Researcher: The site on our target, a carboxymuconolactone decarboxylase family protein from Pseudomonadota, is mostly helical and mixes oily side chains with polar ones. How does a minibinder cover the oily ones without leaving polar groups cut off from water and unpaired?

The target sequence is: MKRPNWFQVSAEGSKALGTLHHFATTGTNLPEELIHLVFLRVSQINGCAQCIDIHTRDLMKCGMSVEKIVLIPVWEEATYLFSDLEQAALAWAEEV

The starting binder is: SDEDEELLNIQFLVSVYKVINKIYFYNDNGDDISDDEIDDILKTLVKLIKKIKKIIKDDDDDDDDIVKELKTIKKEIWEVIKKLLQ

Here is the predicted structure of the unmutated complex.
């Protein structure tokens, strides 16, 4: 079964998503560490292994401890490690 | 307040990245994107548009630069949805 590549079929769509990504990461003034935290949690939920690897490495570069990173999927059982803002971000990442 | 704006920005970031993550995860295999995956992307884009509409509706200042940019982005996302439905 063959379908056209999304980015080949919709150049305007690809540009719109790129603009949206840029705005969300730079236009919202959110801290870089918080952005990577959200990205990692979404990647875990979606099951994107490459995305998980990238965002985990980005969090380590921001200085987040390995102990905190490994507890992200179960943050509700380790709230002492996460600020109120981080907890809100993780809760929203898990929202359907 | 500043905390309310920050939470709205987090909600926006989450909604955006859910769409981007799904699409980029499959972009290397665009010919292999299934009908079920396309439907999932469409569903997520519709949810994103609804969240953007709510943000715009809750802000009474039409001259706000952020509101203007969100309206433009909403139109662009809607064009993507229309092309996926073709």
């Amino acid at each position: 079964m063959k379908r056209p590549n999304w980015f080949q079929v919709s150049a305007e769509g690809s540009k719109a998503l790129g603009t949206l990504h840029h705005f969300a990461t730079t236009g919202t003034n959110l801290p870089e560490e918080l952005i990577h935290l959200v990205f990692l949690r979404v990647s875990q939920i979606n099951g994107c292994a490459q995305c998980i690897d990238i965002h985990t490495r980005d969090l380590m570069k921001c200085g987040m401890s390995v102990e905190k990173i490994v507890l992200i999927p179960v943050w509700e059982e380790a709230t002492y490690l996460f600020s109120d803002l981080e907890q809100a971000a993780l809760a929203w990442a898990e929202e359907v | 307040s500043d905390e309310d704006e920050e939470l709205l920005n987090i909600q926006f970031l989450v909604s955006v990245y859910k769409v981007i993550n799904k699409i980029y995860f499959y972009n290397d295999n665009g010919d292999d994107i299934s009908d079920d995956e396309i439907d999932d992307i469409l569903k997520t884009l519709v949810k994103l548009i609804k969240k953007i509409k709510k943000i715009i509706k809750d802000d009474d200042d039409d001259d706000d630069d952020i509101v203007k940019e969100l309206k433009t982005i909403k139109k662009e996302i809607w064009e993507v949805i229309k092309k996926l439905l073709q």

Modeller: We can follow that step by step, comparing each variant with the best design so far, the reference. All structures and binding effects here are computed, and none has been tested experimentally.

Researcher: Does changing the binder's valine 14 to isoleucine, in helix 1, make it stronger or weaker?

Modeller: The starting design has no reliable placement on the target, so Val14 has no known partners. The prediction is weaker. The variant cannot be placed either, which leaves the cause unclear.

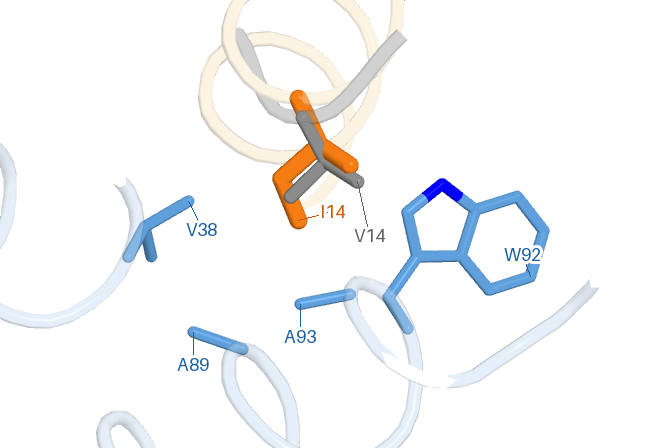
Valine 14 to isoleucine, with the old side chain gray, the new one orange, and target Val38, Ala89, Trp92 and Ala93 blue. Dashes in these pictures mark polar contacts in a single prediction; only those that persist from model to model count as bonds in the text.

Researcher: Does binding improve with valine 19 to tyrosine and tyrosine 24 to tryptophan in helix 1, plus aspartate 35 to serine in helix 2?

Modeller: No, predicted binding declines. Two side chains grow and a charge disappears, but without a dependable pose none can be singled out.

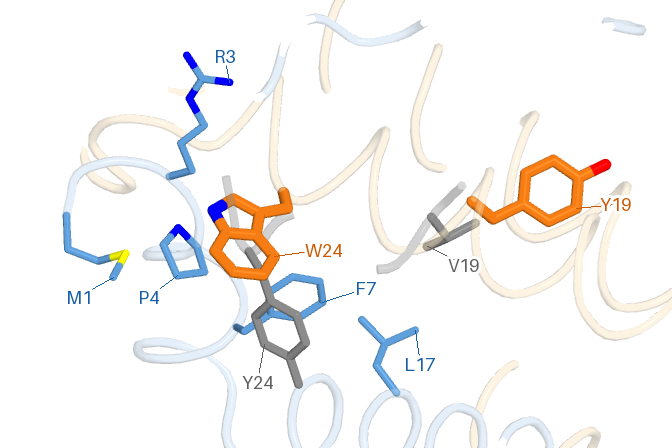
Tyrosine 24 to tryptophan and valine 19 to tyrosine, with target Arg3, Pro4, Phe7 and Leu17.

Researcher: Would valine 14 to proline, with glutamate 69 to glutamine in helix 3, give a better binder or a worse one?

Modeller: A worse one, in the model, and the placement stays uncertain. Proline lacks the backbone NH that a helix uses for hydrogen bonding, so it may disturb helix 1.

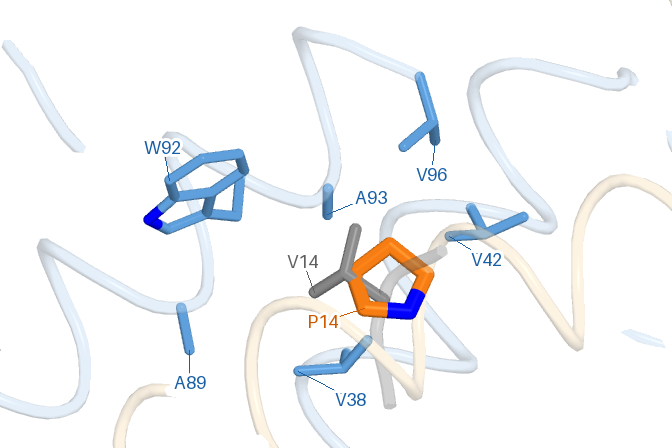
Valine 14 to proline, with target Val38, Val42, Trp92 and Ala93.

Researcher: Is the binder stronger or weaker with valine 80 to isoleucine, in helix 3?

Modeller: Neither, it is predicted to be about on par. The extra carbon brings no settled pose, and valine stays.

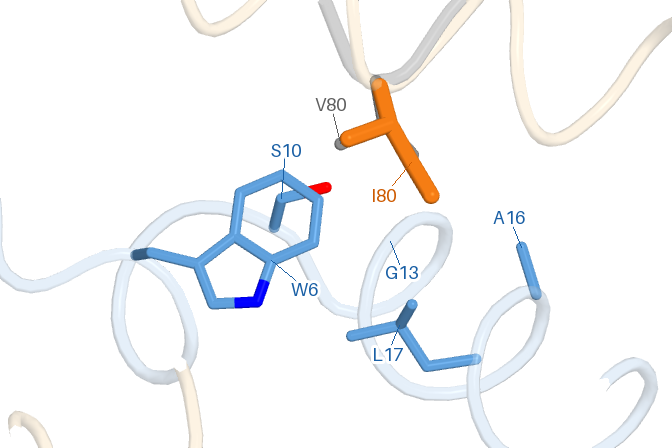
Valine 80 to isoleucine, with target Trp6, Ser10, Gly13 and Ala16.

Researcher: Do tyrosine 17 to tryptophan and asparagine 21 to glutamine, both in helix 1, improve binding?

Modeller: No, computed binding declines. Each enlarges a side chain while keeping its general character, but there are no trustworthy contacts to explain the loss.

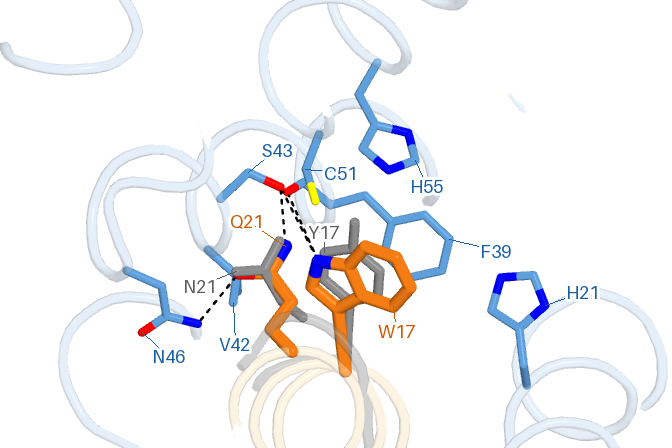
Tyrosine 17 to tryptophan and asparagine 21 to glutamine, with target Phe39, Ser43, Asn46 and His55.

Researcher: Would isoleucine 10 to methionine and valine 16 to alanine, in the same helix, be better or worse?

Modeller: Neither, by the prediction. Both positions remain nonpolar, and the binder's orientation is still unresolved.

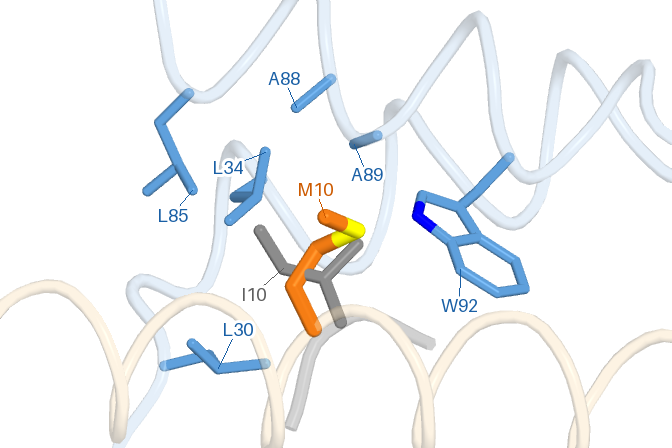
Isoleucine 10 to methionine, with target Leu30, Leu34, Leu85 and Ala89.

Researcher: Is the isoleucine 10 to asparagine variant stronger or weaker?

Modeller: Weaker, as modelled. This position may dislike a short polar amide, though no firm pose backs that inference.

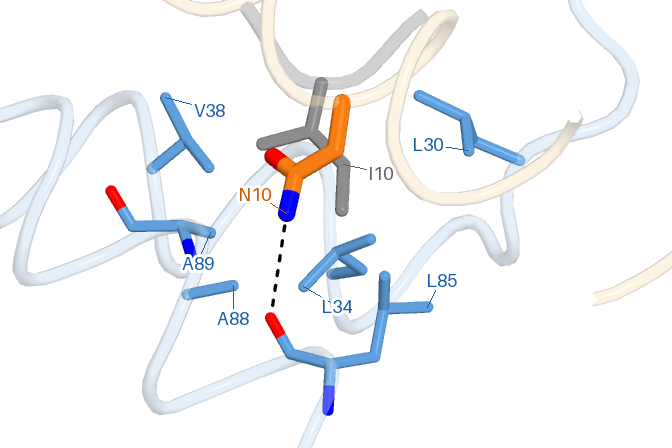
Isoleucine 10 to asparagine, with target Leu30, Leu34, Val38 and Leu85.

Researcher: Does lysine 47 to arginine, in helix 2, improve binding?

Modeller: No, expected binding is on a par. The positive charge is preserved, the placement remains doubtful, and the starting design is still the reference.

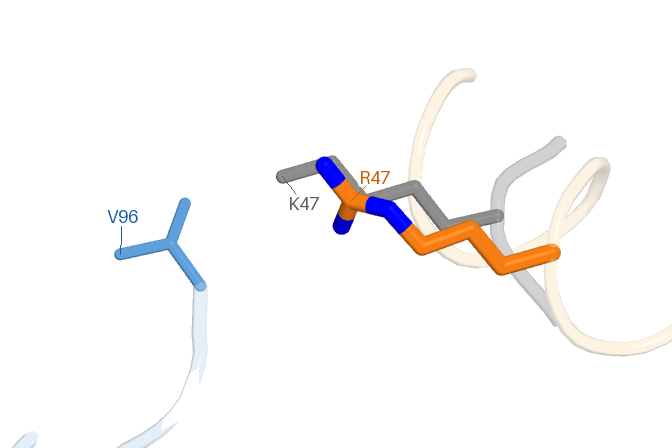
Lysine 47 to arginine, with target Val96.

Researcher: Would asparagine 9 to tyrosine and asparagine 21 to glutamate, in helix 1, leave the binder better or worse off?

Modeller: Neither asparagine has contacts I can assign. The pair is predicted to be better and becomes the reference. A definite pose emerges, with binder Tyr9 against target Thr28 and Leu30. Binder Glu21 hydrogen bonds to target Ser43 and Asn46 and touches Cys51. A ring covering nonpolar surface and a carboxylate accepting hydrogen bonds could anchor the helix at separate points, though their shares are unknown.

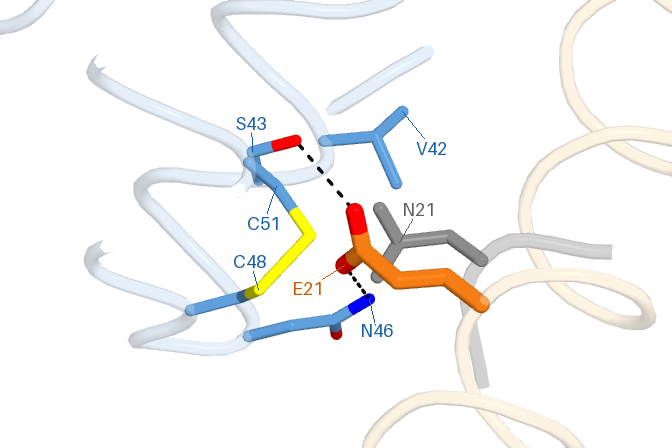
Asparagine 21 to glutamate, with target Ser43, Asn46, Cys48 and Cys51.

Researcher: On this reference, is valine 14 to isoleucine stronger or weaker?

Modeller: Val14 now sits against target Val38, Trp92 and Ala93. The variant is predicted to be far weaker, and it loses the defined pose. In this arrangement, the patch may have little room for another carbon.

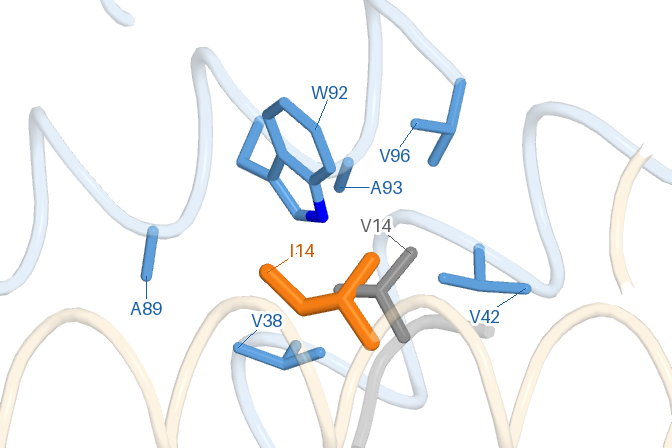
Valine 14 to isoleucine, with target Val38, Val42, Trp92 and Ala93.

Researcher: Does binding improve with phenylalanine 12 to asparagine and valine 14 to phenylalanine?

Modeller: Phe12, in helix 1, lies on target Leu20, Phe23 and Ala24, while Val14 occupies the patch by target Trp92. Predicted binding declines sharply, and no reliable pose survives. Lost hydrophobic contact at 12, crowding at 14, or both could be responsible.

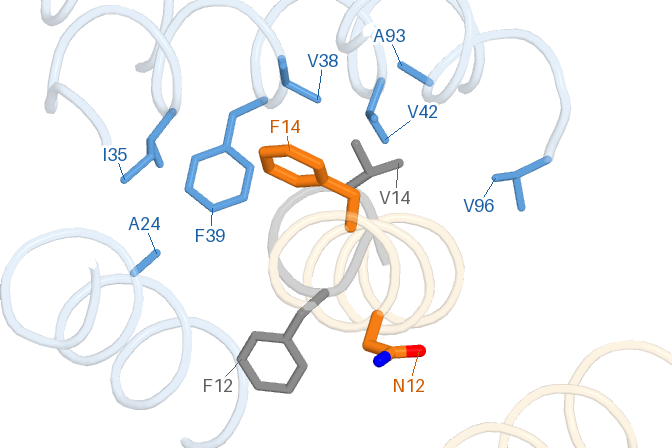
Valine 14 to phenylalanine and phenylalanine 12 to asparagine, with target Ala24, Val38, Phe39 and Ala93.

Researcher: Would phenylalanine 12 to leucine, asparagine 27 to lysine and lysine 83 to phenylalanine be better or worse?

Modeller: Phe12 has those same partners. Asn27, in a loop, touches target Phe7, and Lys83, in helix 3, grazes target Val9 and Glu12. The prediction is better, so all three are carried forward.

Binder Leu12 has no consistent partner, Lys27 meets target Ser10, and Phe83 rests on target Gln8 and Glu12. The pose shifts: binder Leu13 trades target Leu30 and Ile35 for Leu20, and binder Gln11 gains a backbone hydrogen bond with target Trp92. The gain may come from this reseating, which cannot be credited to any one change.

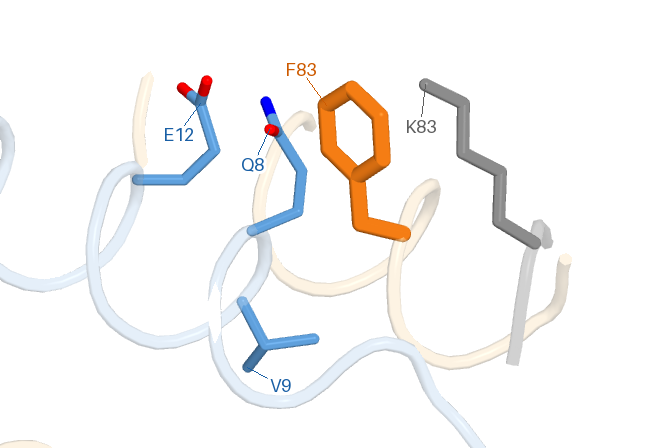
Lysine 83 to phenylalanine, with the old binder laid onto the new pose beside target Gln8, Val9 and Glu12.

Researcher: Is isoleucine 73 to asparagine, in helix 3, stronger or weaker?

Modeller: Ile73 nestles against target Thr19, Leu20 and Phe23. The variant is computed to be much weaker. Asn73 only brushes target Thr19, and the binder moves, losing the backbone hydrogen bond with target Trp92. A polar amide is probably a poor cover for leucine and phenylalanine, which offer it nothing to replace water.

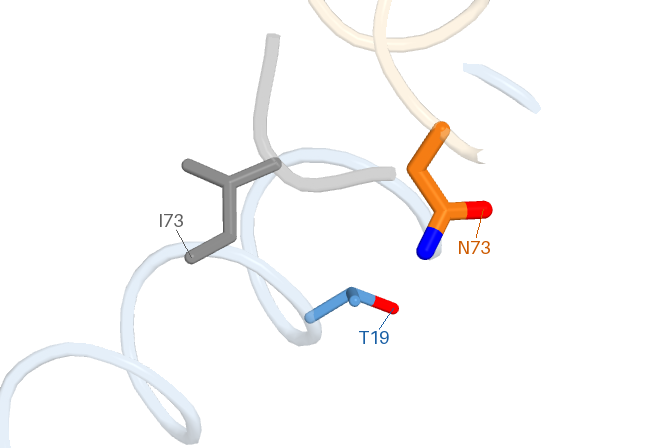
Isoleucine 73 to asparagine, with the old binder laid onto the new pose beside target Thr19.

Researcher: Do isoleucine 66 to valine and phenylalanine 83 to tyrosine, both in helix 3, improve binding?

Modeller: Ile66 contacts target Phe23 and Gly27, and Phe83 contacts target Gln8 and Glu12. No, modelled binding falls steeply. Val66 keeps no steady contact, while Tyr83 hydrogen bonds to the target backbone at Asn5 and Trp6. The pose shifts, and binder Tyr17, Ile20 and Ile23 each lose some packing. The new hydrogen bonds apparently fail to repay those losses.

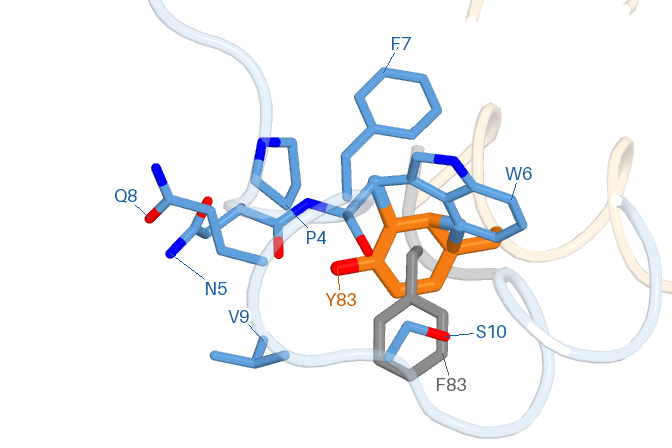
Phenylalanine 83 to tyrosine, with target Asn5, Trp6, Gln8 and Ser10.

Researcher: Would isoleucine 10 to arginine and glutamate 69 to histidine be better or worse?

Modeller: Ile10 touches target Leu30, Leu34, Val38 and Ala89. Glu69 hydrogen bonds to target His22 and lies against Phe23. The prediction is neither better nor worse, so the reference stays. In a shifted pose, Arg10 hydrogen bonds to the backbone of target Thr28 and touches Leu30, while His69 keeps only target Phe23. Arginine's long stem and polar tip may help offset what is lost.

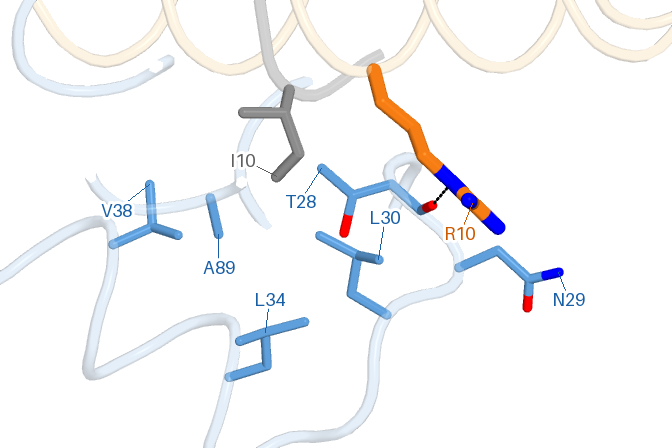
Isoleucine 10 to arginine, with target Thr28, Leu30, Leu34 and Val38.

Researcher: Is the binder stronger or weaker with glutamate 21 to lysine, aspartate 35 to leucine and glutamate 79 to glycine?

Modeller: Glu21 hydrogen bonds to target Ser43 and Asn46, Asp35 forms a salt bridge with target Arg3, and Glu79, in helix 3, sits near the like charge of target Glu12. The variant is predicted to be far weaker, with no dependable pose. Lysine cannot accept those hydrogen bonds, leucine cannot form the bridge, and glycine tends to loosen helices. Any of these could outweigh the relief of charge repulsion.

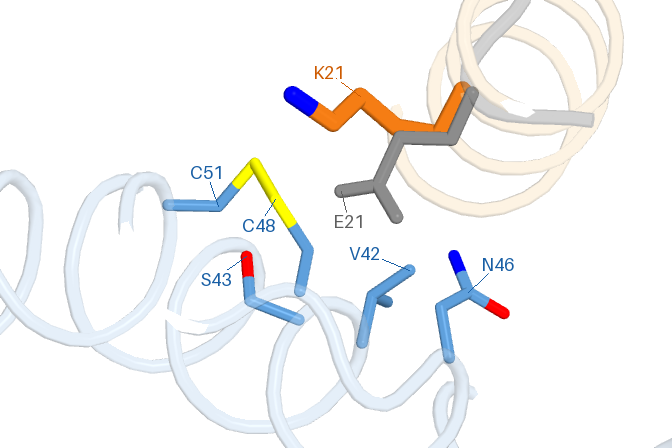
Glutamate 21 to lysine, with target Ser43, Asn46, Cys48 and Cys51.

Researcher: Does valine 14 to isoleucine, together with tyrosine 24 to serine, improve binding?

Modeller: Val14 still meets target Val38, Trp92 and Ala93. Tyr24 lies on target Ser10 and Ser14, hydrogen bonding to the latter. Yes, predicted binding improves, and both changes are kept. Ile14 adds target Ala89 to valine's partners, Ser24 only skims target Ser10, and binder Tyr17 stops packing against target His55.

Isoleucine alone is unfavorable in both earlier backgrounds, so context seems to matter. The smaller residue at 24 or the earlier reseating may make room for it, or serine may supply the gain itself.

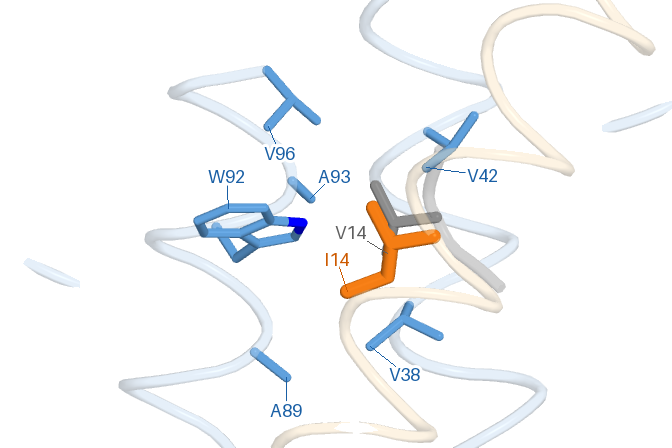
Valine 14 to isoleucine, with target Val38, Ala89, Trp92 and Ala93.

Researcher: Would isoleucine 20 to leucine, in helix 1, be better or worse?

Modeller: Ile20 rests on target Gly13 and Leu17. The model says better, and leucine is kept. Binder Leu20 contacts target Ala16 and Leu17, while binder Lys27 leaves target Ser10. Moving the branch away from the backbone probably fits this surface more comfortably, and leucine also favors a helix more.

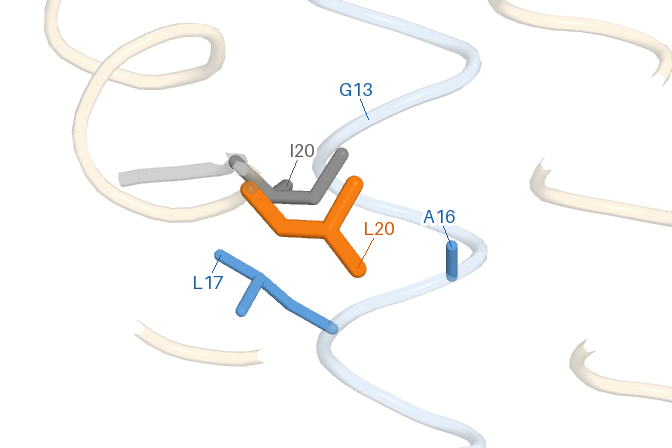
Isoleucine 20 to leucine, with target Gly13, Ala16 and Leu17.

Researcher: Which design is best overall?

Modeller: That one, which is predicted to bind far better than the start and has a confidently modelled interface. Its new residues are Tyr9, Leu12, Ile14, Leu20, Glu21, Ser24, Lys27 and Phe83.

Its sequence is: SDEDEELLYIQLLISVYKVLEKISFYKDNGDDISDDEIDDILKTLVKLIKKIKKIIKDDDDDDDDIVKELKTIKKEIWEVIKFLLQ

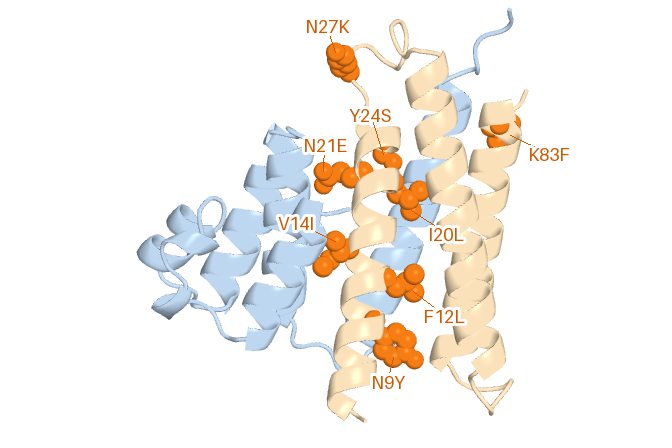
The whole final complex, with the target pale blue, the binder pale orange, and side chains that differ from the start as orange spheres.

Researcher: So what does this target want from a binder?

Modeller: The predictions favor a hydrophobic face on helices 1 and 3, supported by well-placed polar partners. On helix 1, that means a ring at 9 against target Phe23 and Thr28, and an aliphatic residue at 10 by target Leu30, although arginine is tolerated there alongside binder His69. Position 14 takes valine or isoleucine, depending on context, against target Val38 and Trp92. Binder Tyr17 covers target Leu17, Leu20, Phe39 and Val42, and leucine suits binder position 20.

On helix 3, they favor isoleucines at 66 and 73 around target Phe23, and phenylalanine at 83 by target Gln8, Val9 and Glu12. The favored polar anchors are carboxylates, at 21 for target Ser43 and Asn46 and at 35 for target Arg3.

The predictions argue against asparagine at 10 or 73. Less certainly, because these changes come in groups, they also argue against proline or phenylalanine at 14, shortening 66 while adding a hydroxyl at 83, and giving up the carboxylates at 21 and 35.